# Side-chain replacements in a minibinder for a Spo0A C-terminal domain protein

A surface that mixes exposed leucine, proline and aromatic side chains with charged groups poses a double problem: a partner must cover the nonpolar parts while compensating polar atoms for the water they lose. The target here, a Lachnospiraceae protein containing the C-terminal domain of sporulation initiation factor Spo0A, presents such a surface across its helices and loops. All structures and binding outcomes described here come from computation, not from measurement.

Target sequence: MVNTKIIADLPMELGIKRTYKGYFFLIAALELAITDQKNLLYMSKSIFPVIASRYDTTYSCIERNIRTAINAYWNSPDHREKLLAMSPYPLQKAPSVTAFIDILYWHLKNQEGGSLY

Starting 72-residue minibinder: SAERERYLKALRPRVAGKKRMLRDLLAGAGPAEQKDIRKEMKRQMRALAKQLKGMGPYASVQILTNFVRQIN

Modelled complex:
Amino acid sequence: MVNTKIIADLPMELGIKRTYKGYFFLIAALELAITDQKNLLYMSKSIFPVIASRYDTTYSCIERNIRTAINAYWNSPDHREKLLAMSPYPLQKAPSVTAFIDILYWHLKNQEGGSLY
Amino acid sequence: SAERERYLKALRPRVAGKKRMLRDLLAGAGPAEQKDIRKEMKRQMRALAKQLKGMGPYASVQILTNFVRQIN
Repeated sequence: MVNTKIIADLPMELGIKRTYKGYFFLIAALELAITDQKNLLYMSKSIFPVIASRYDTTYSCIERNIRTAINAYWNSPDHREKLLAMSPYPLQKAPSVTAFIDILYWHLKNQEGGSLY
Repeated sequence: SAERERYLKALRPRVAGKKRMLRDLLAGAGPAEQKDIRKEMKRQMRALAKQLKGMGPYASVQILTNFVRQIN
């Protein structure tokens, strides 16, 4: 089981800045995906509305804030190497919000030593 | 090359994980929901395979397209 400290640490270890609201939304998205894999499959239909309800905003605001945080991270070239090392494929541009969450999700699951077997 | 082998080493267990995810989700779903789950997984894997045709290792595209064919 992935614990909450490991989930909260991952965006910080990548270098995503906590000054972005999307930083905290990303942590919430990862927690939801780990709780129920259906959330990973249907991210925009399940994850973003739940987070939007928690923060009294819209799902498009949630998605936009996460995208803004990802783009800021990607445009800071000193930090890309950690994400590139996690990715199972080349990244030539900033990944989409759903691709980014998917990469981080499976990175976390693989660090558990196969708790999903 | 070594870089291409690294991508394959990272991709294979993730595809295996997605296959297990699909199996578990289907087991908990009725027939109509199973149809939606298969459709969405196919869509995501096809989109990723299409993305990789332009820049990823050919073996990675094959792994993804083989997974799509196996979804019933």

Two binder helices span the site, meeting the target at a patch around K38, L41 and Y42, a loop from P88 to Q92, and a helix bearing D102 and W106. The starting design is the first running best.

## M to I at position 41, Q to K at position 44

Predicted affinity after these two replacements in the second helix is greatly reduced. Originally, binder M41 rests against target L41, and binder Q44 hydrogen-bonds to that leucine's backbone. The mutant cannot be placed reliably, so neither the branched isoleucine nor the new charge can be singled out. Both are dropped.

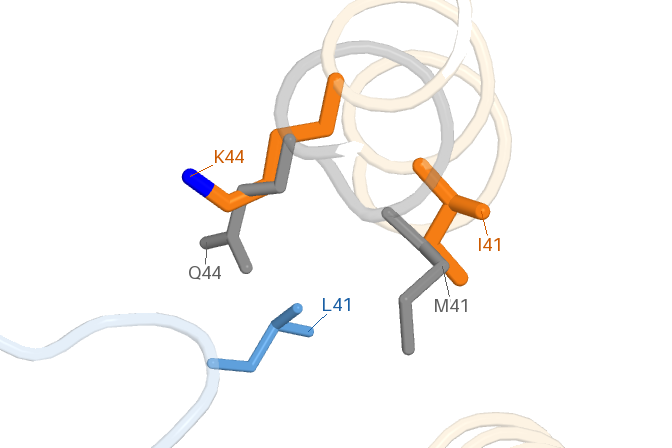
M to I at position 41 and Q to K at position 44, overlaid on the earlier pose near target L41, with old side chains gray, new ones orange and target residues blue. These views use one predicted model apiece and draw its polar contacts as dashes; only those that persist from model to model count as bonds in the text.

## E to G at position 40, L to A at position 52

Modelled binding after this pair is far worse than that of the running best. Binder E40 lies against target L41 and Y42, whereas glycine only grazes L41; alanine gives up binder L52's contact with target Y89. Nearby, binder Q44 shifts its hydrogen bond to the backbone of target L40. Either truncation could be responsible, and neither is kept.

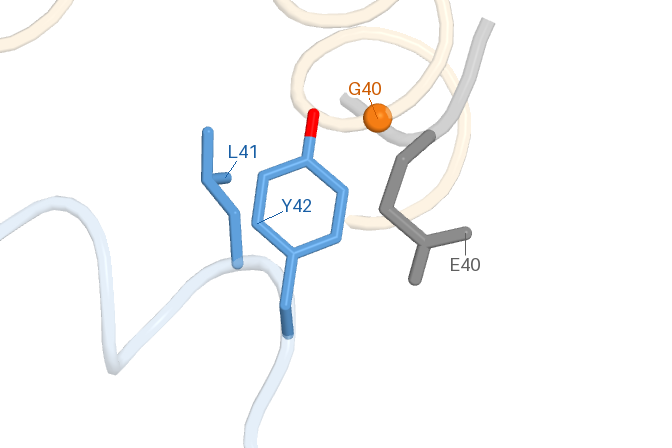
E to G at position 40, with target L41 and Y42.

## G to P at position 17

According to the prediction, proline here makes the binder much worse at holding the target. The glycine, in the first helix, just brushes target W106, and the mutant yields no dependable bound structure. Proline lacks the amide hydrogen that a helix needs and probably distorts this segment. Glycine stays.

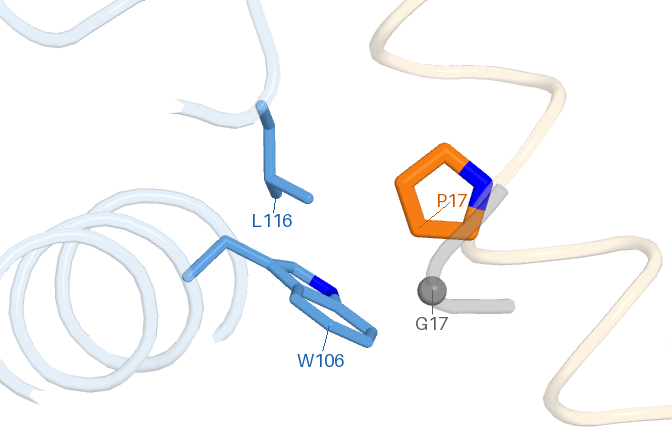
G to P at position 17, with target W106 and L116.

## R to K at position 14, L to E at position 25

Given these first-helix replacements, the model expects sharply diminished binding. Binder R14 meets target P88 and W106 and hydrogen-bonds to the M86 backbone, while binder L25 leans on target K38. Losing either the guanidinium group or the nonpolar leucine could matter, but the mutant's placement is too uncertain to tell. The pair is discarded.

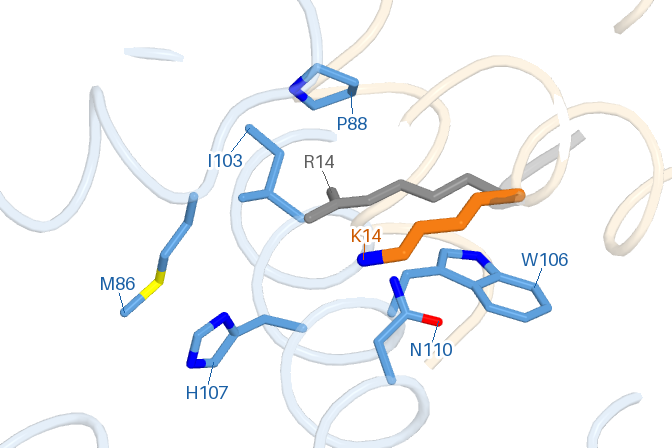
R to K at position 14, overlaid on the earlier pose near target M86, P88 and W106.

## R to Y at position 14, I to M at position 37

Computed affinity after these replacements is improved. Tyrosine keeps the contacts with target P88 and W106 and trades the hydrogen bond to the M86 backbone for one to D102. In the second helix, methionine retains isoleucine's contact with target L41 and backbone hydrogen bond to Y42, and adds packing against K38 and Y42.

A ring tipped with a hydroxyl suits a partly polar surface, and a flexible methionine can follow an uneven one. Either may supply the gain, and both enter the running best.

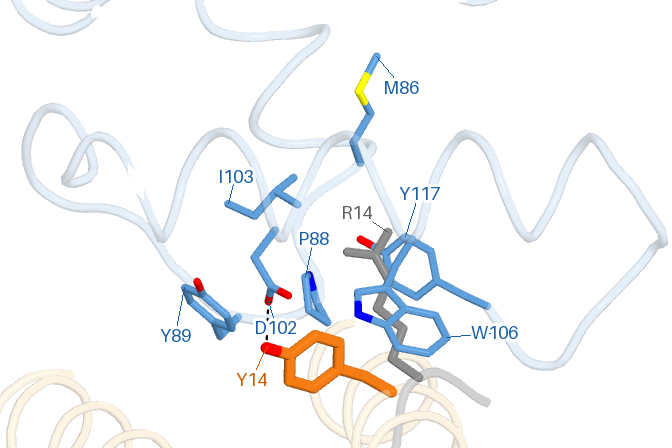
R to Y at position 14, with target M86, P88, D102 and W106.

## R to L at position 6, E to R at position 33

With this pair, predicted binding falls far below that of the running best. Binder R6 only skims target L84, A85 and S87, but binder E33 forms a salt bridge with target K38. Putting a positive charge by that lysine is the likelier cause, although the mutant has no trustworthy docking and the replacements are not separated. Neither is retained.

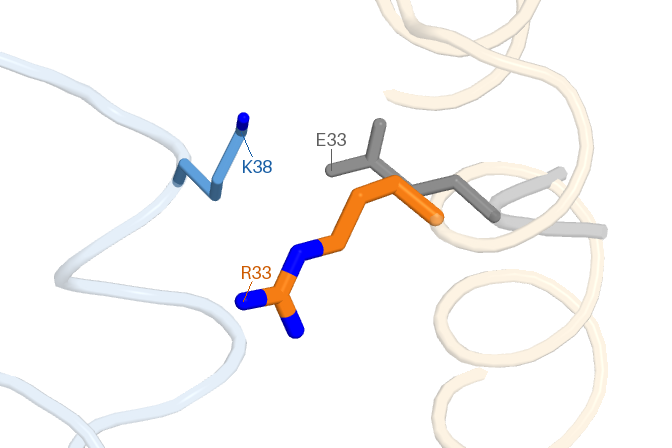
E to R at position 33, overlaid on the earlier pose near target K38.

## G to N at position 17

Asparagine here is predicted to make the binder better at holding the target. Where glycine scarcely reaches target W106 and L116, asparagine lies against W106 and hydrogen-bonds to N110. It appears to fill unused space without the backbone strain of proline, and it is carried forward.

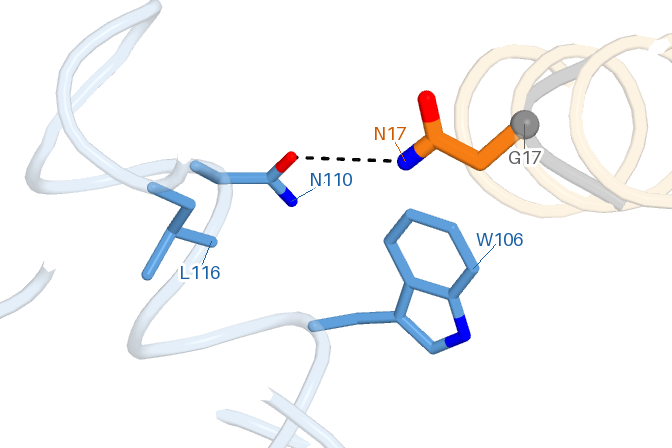
G to N at position 17, with target W106, N110 and L116.

## P to K at position 13

Given lysine at this position, the model expects improved binding. The contacts hardly explain why: proline has no persistent partner, lysine only brushes target N110, and binder L52 loses touch with target P90. Removing a proline may steady the first helix. This mutant becomes the running best.

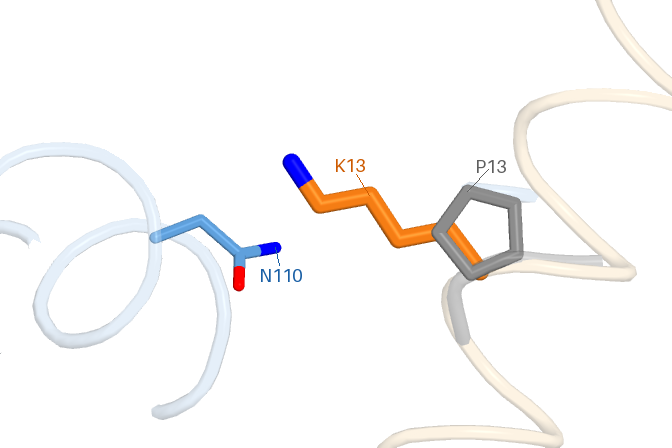
P to K at position 13, with target N110.

## Y to A at position 14

Predicted affinity after this truncation is reduced. Alanine still touches target P88 but loses D102 and W106, and binder K18 also slips off that tryptophan. Tyrosine seems to link the target's loop and helix while supporting its own neighbours, and it stays.

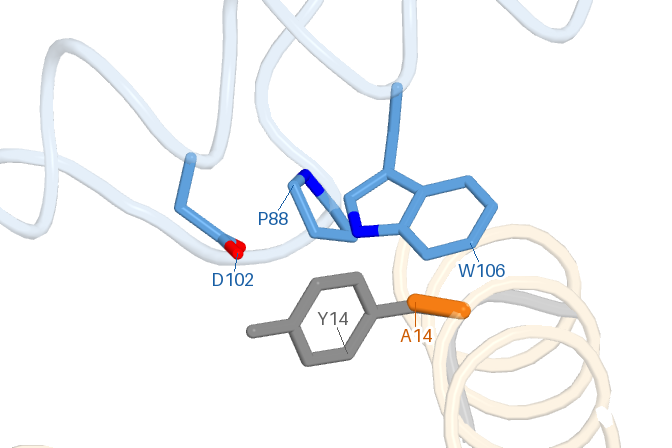
Y to A at position 14, with target P88, D102 and W106.

## Y to R at position 14

Modelled binding after restoring arginine is worse than that of the running best. Arginine meets target P88 and W106 and forms a salt bridge with D102 in place of the hydrogen bond, while binder M21 loses target L41. Charge pairing apparently does not make up for the rigid ring. The comparison isolates a benefit of tyrosine, which is kept.

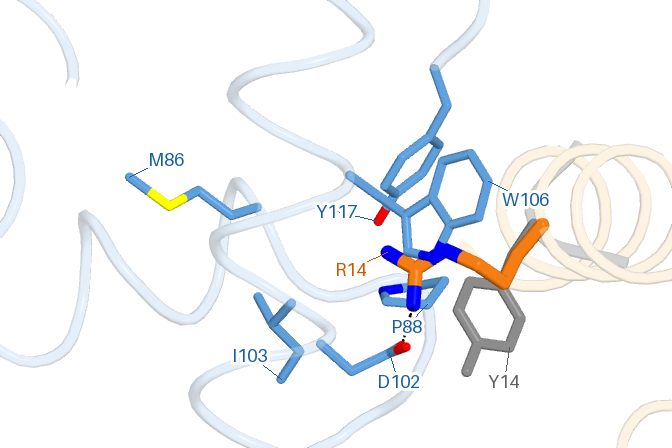
Y to R at position 14, with target P88, D102 and W106.

## E to D at position 40

According to the prediction, aspartate makes the binder much worse at holding the target. It preserves the charge and the contact with target L41 but, one methylene shorter, no longer reaches Y42. As the earlier glycine also suggests, reach or helix propensity may matter here. Glutamate remains.

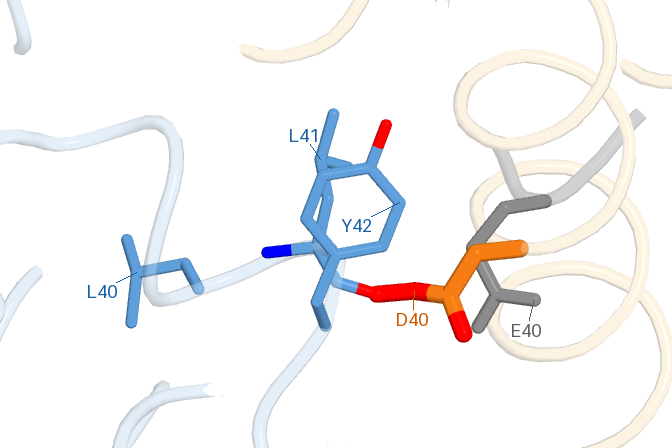
E to D at position 40, with target L40, L41 and Y42.

## M to Y at position 55

Given this second-helix replacement, the model expects essentially unaltered binding. Both side chains rest on target P90 and Q92, and tyrosine adds a hydrogen bond to the P90 backbone. That bond may merely replace one to water. The running best keeps methionine.

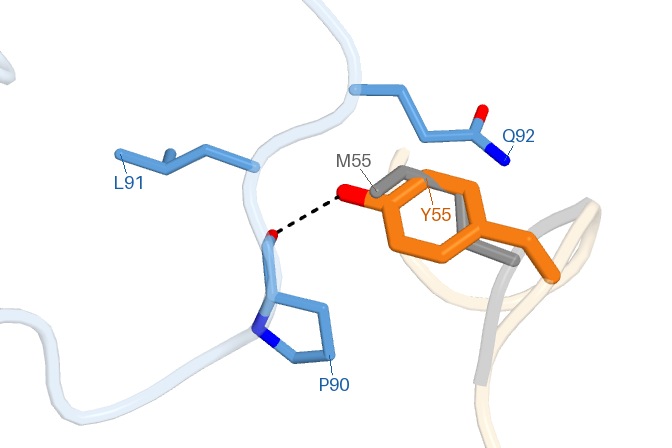
M to Y at position 55, with target P90, L91 and Q92.

## L to A at position 48

Computed affinity after shortening this leucine is reduced. Binder L48 extends from the second helix to target Y89, whereas alanine makes no lasting contact. With no other contact changing, lost nonpolar cover on the tyrosine is the probable cause. Leucine is retained.

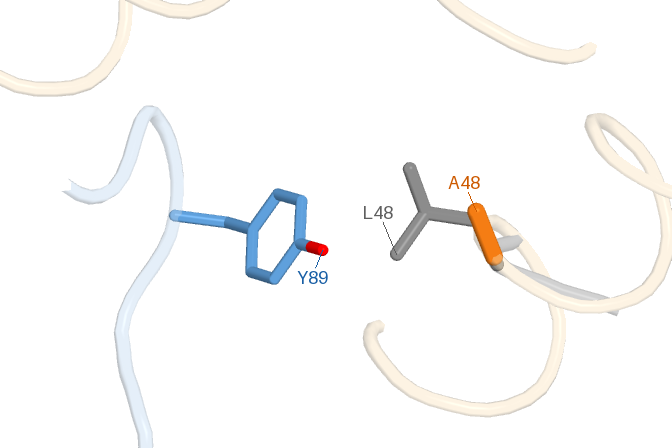
L to A at position 48, with target Y89.

## Y to E at position 14

With glutamate here, predicted binding is worse than that of the running best. It still meets target P88 and W106, but sets a negative charge near D102, where tyrosine offers a hydrogen bond. Repulsion plausibly adds to the loss of the ring, and the replacement is dropped.

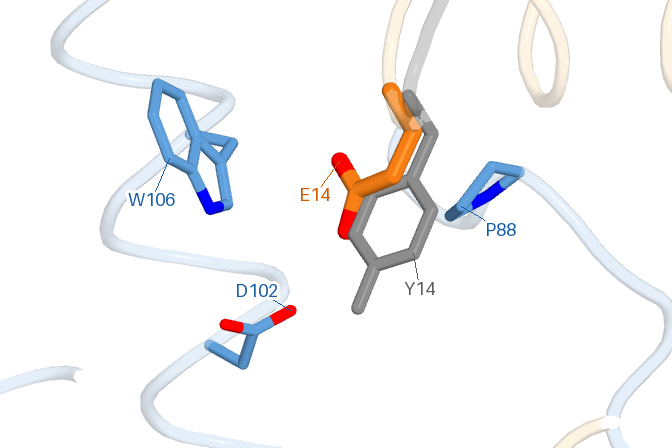
Y to E at position 14, with target P88, D102 and W106.

## K to D at position 13, E to M at position 33

Together these are predicted to make the binder worse at holding the target. Aspartate gains contact with target W106, but methionine forfeits the salt bridge to K38 and only grazes Y42. Binder N17 also loses its hydrogen bond to target N110, while binder D36 gains one to target Y42. The losses seem to outweigh the gains, though neither replacement can be blamed alone. Both are set aside.

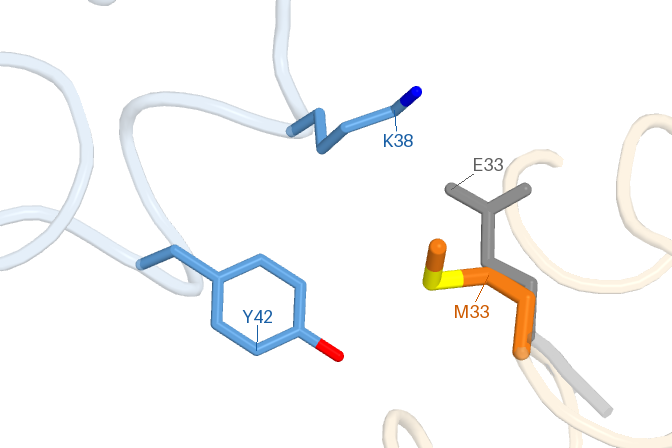
E to M at position 33, with target K38 and Y42.

## D to V at position 36

Given valine here, the model expects about the same binding. Valine settles against target Y42, which aspartate hardly reaches, but binder M37 loses its backbone hydrogen bond to that residue. The effects may cancel, and aspartate stays.

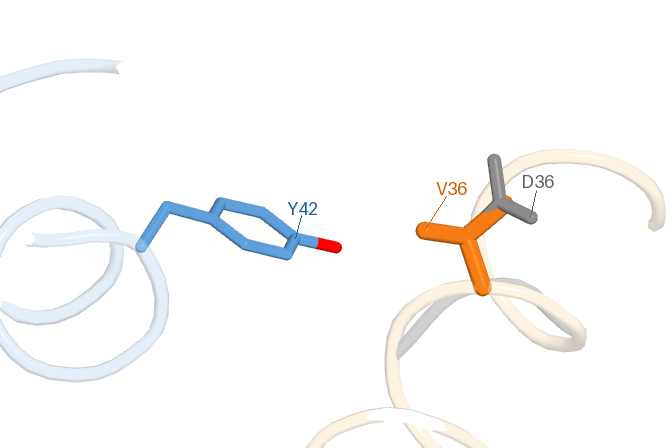
D to V at position 36, with target Y42.

## L to F at position 25

Predicted affinity after this enlargement is greatly reduced. Leucine fits against target Q37, K38 and L41; phenylalanine keeps only the last two. Although some new contacts form, binder Y7 and A10 leave target P88, and binder N17 loses its bond to target N110. The bulky ring may shift the whole first helix, and it is not adopted.

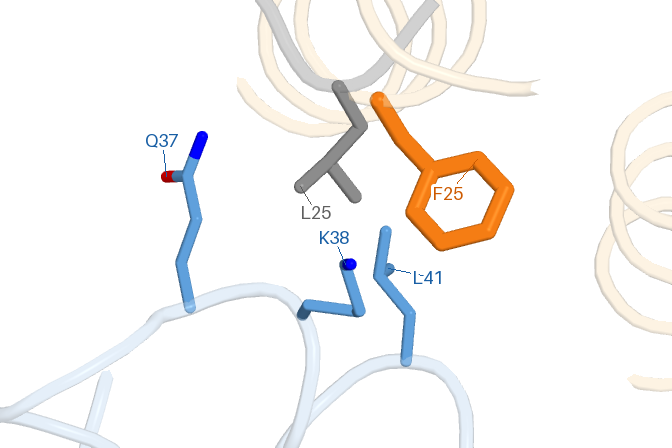
L to F at position 25, with target Q37, K38 and L41.

## The resulting design

The best design overall carries P to K at position 13, R to Y at position 14, G to N at position 17 and I to M at position 37. Its predicted binding is far better than that of the start, and its interface is modelled with confidence.

Final sequence: SAERERYLKALRKYVANKKRMLRDLLAGAGPAEQKDMRKEMKRQMRALAKQLKGMGPYASVQILTNFVRQIN

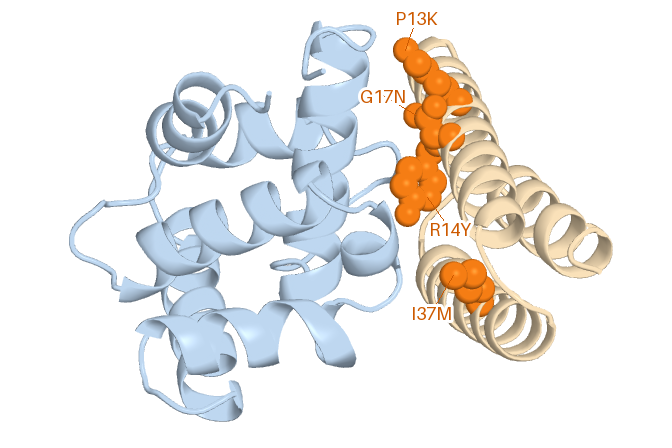
The final complex, with the target pale blue, the binder pale orange and side chains that differ from the start as orange spheres.

## What this target wants from a binder

On the first helix, the predictions favor side chains that both pack and hydrogen-bond: tyrosine at 14 against target P88, D102 and W106, and asparagine at 17 against W106 and N110. They also prefer lysine to proline at 13, and leucine to phenylalanine at 25. Binder Y7 and A10 on the target loop, K18 paired with target D102, and M21 by target L41 complete this face, though none is varied.

On the second helix, they favor enough length to reach the target: glutamate at 40 for target L41 and Y42, and leucine at 48 for target Y89. Evidence from paired replacements alone supports an acid at 33 facing target K38, methionine at 37, and keeping binder M41, Q44 and L52. Positions 36 and 55 tolerate the alternatives tried.

The predictions argue against proline in the first helix, extra bulk at 25, shorter side chains at 40 and 48, and like charges beside target D102 or, less certainly, K38.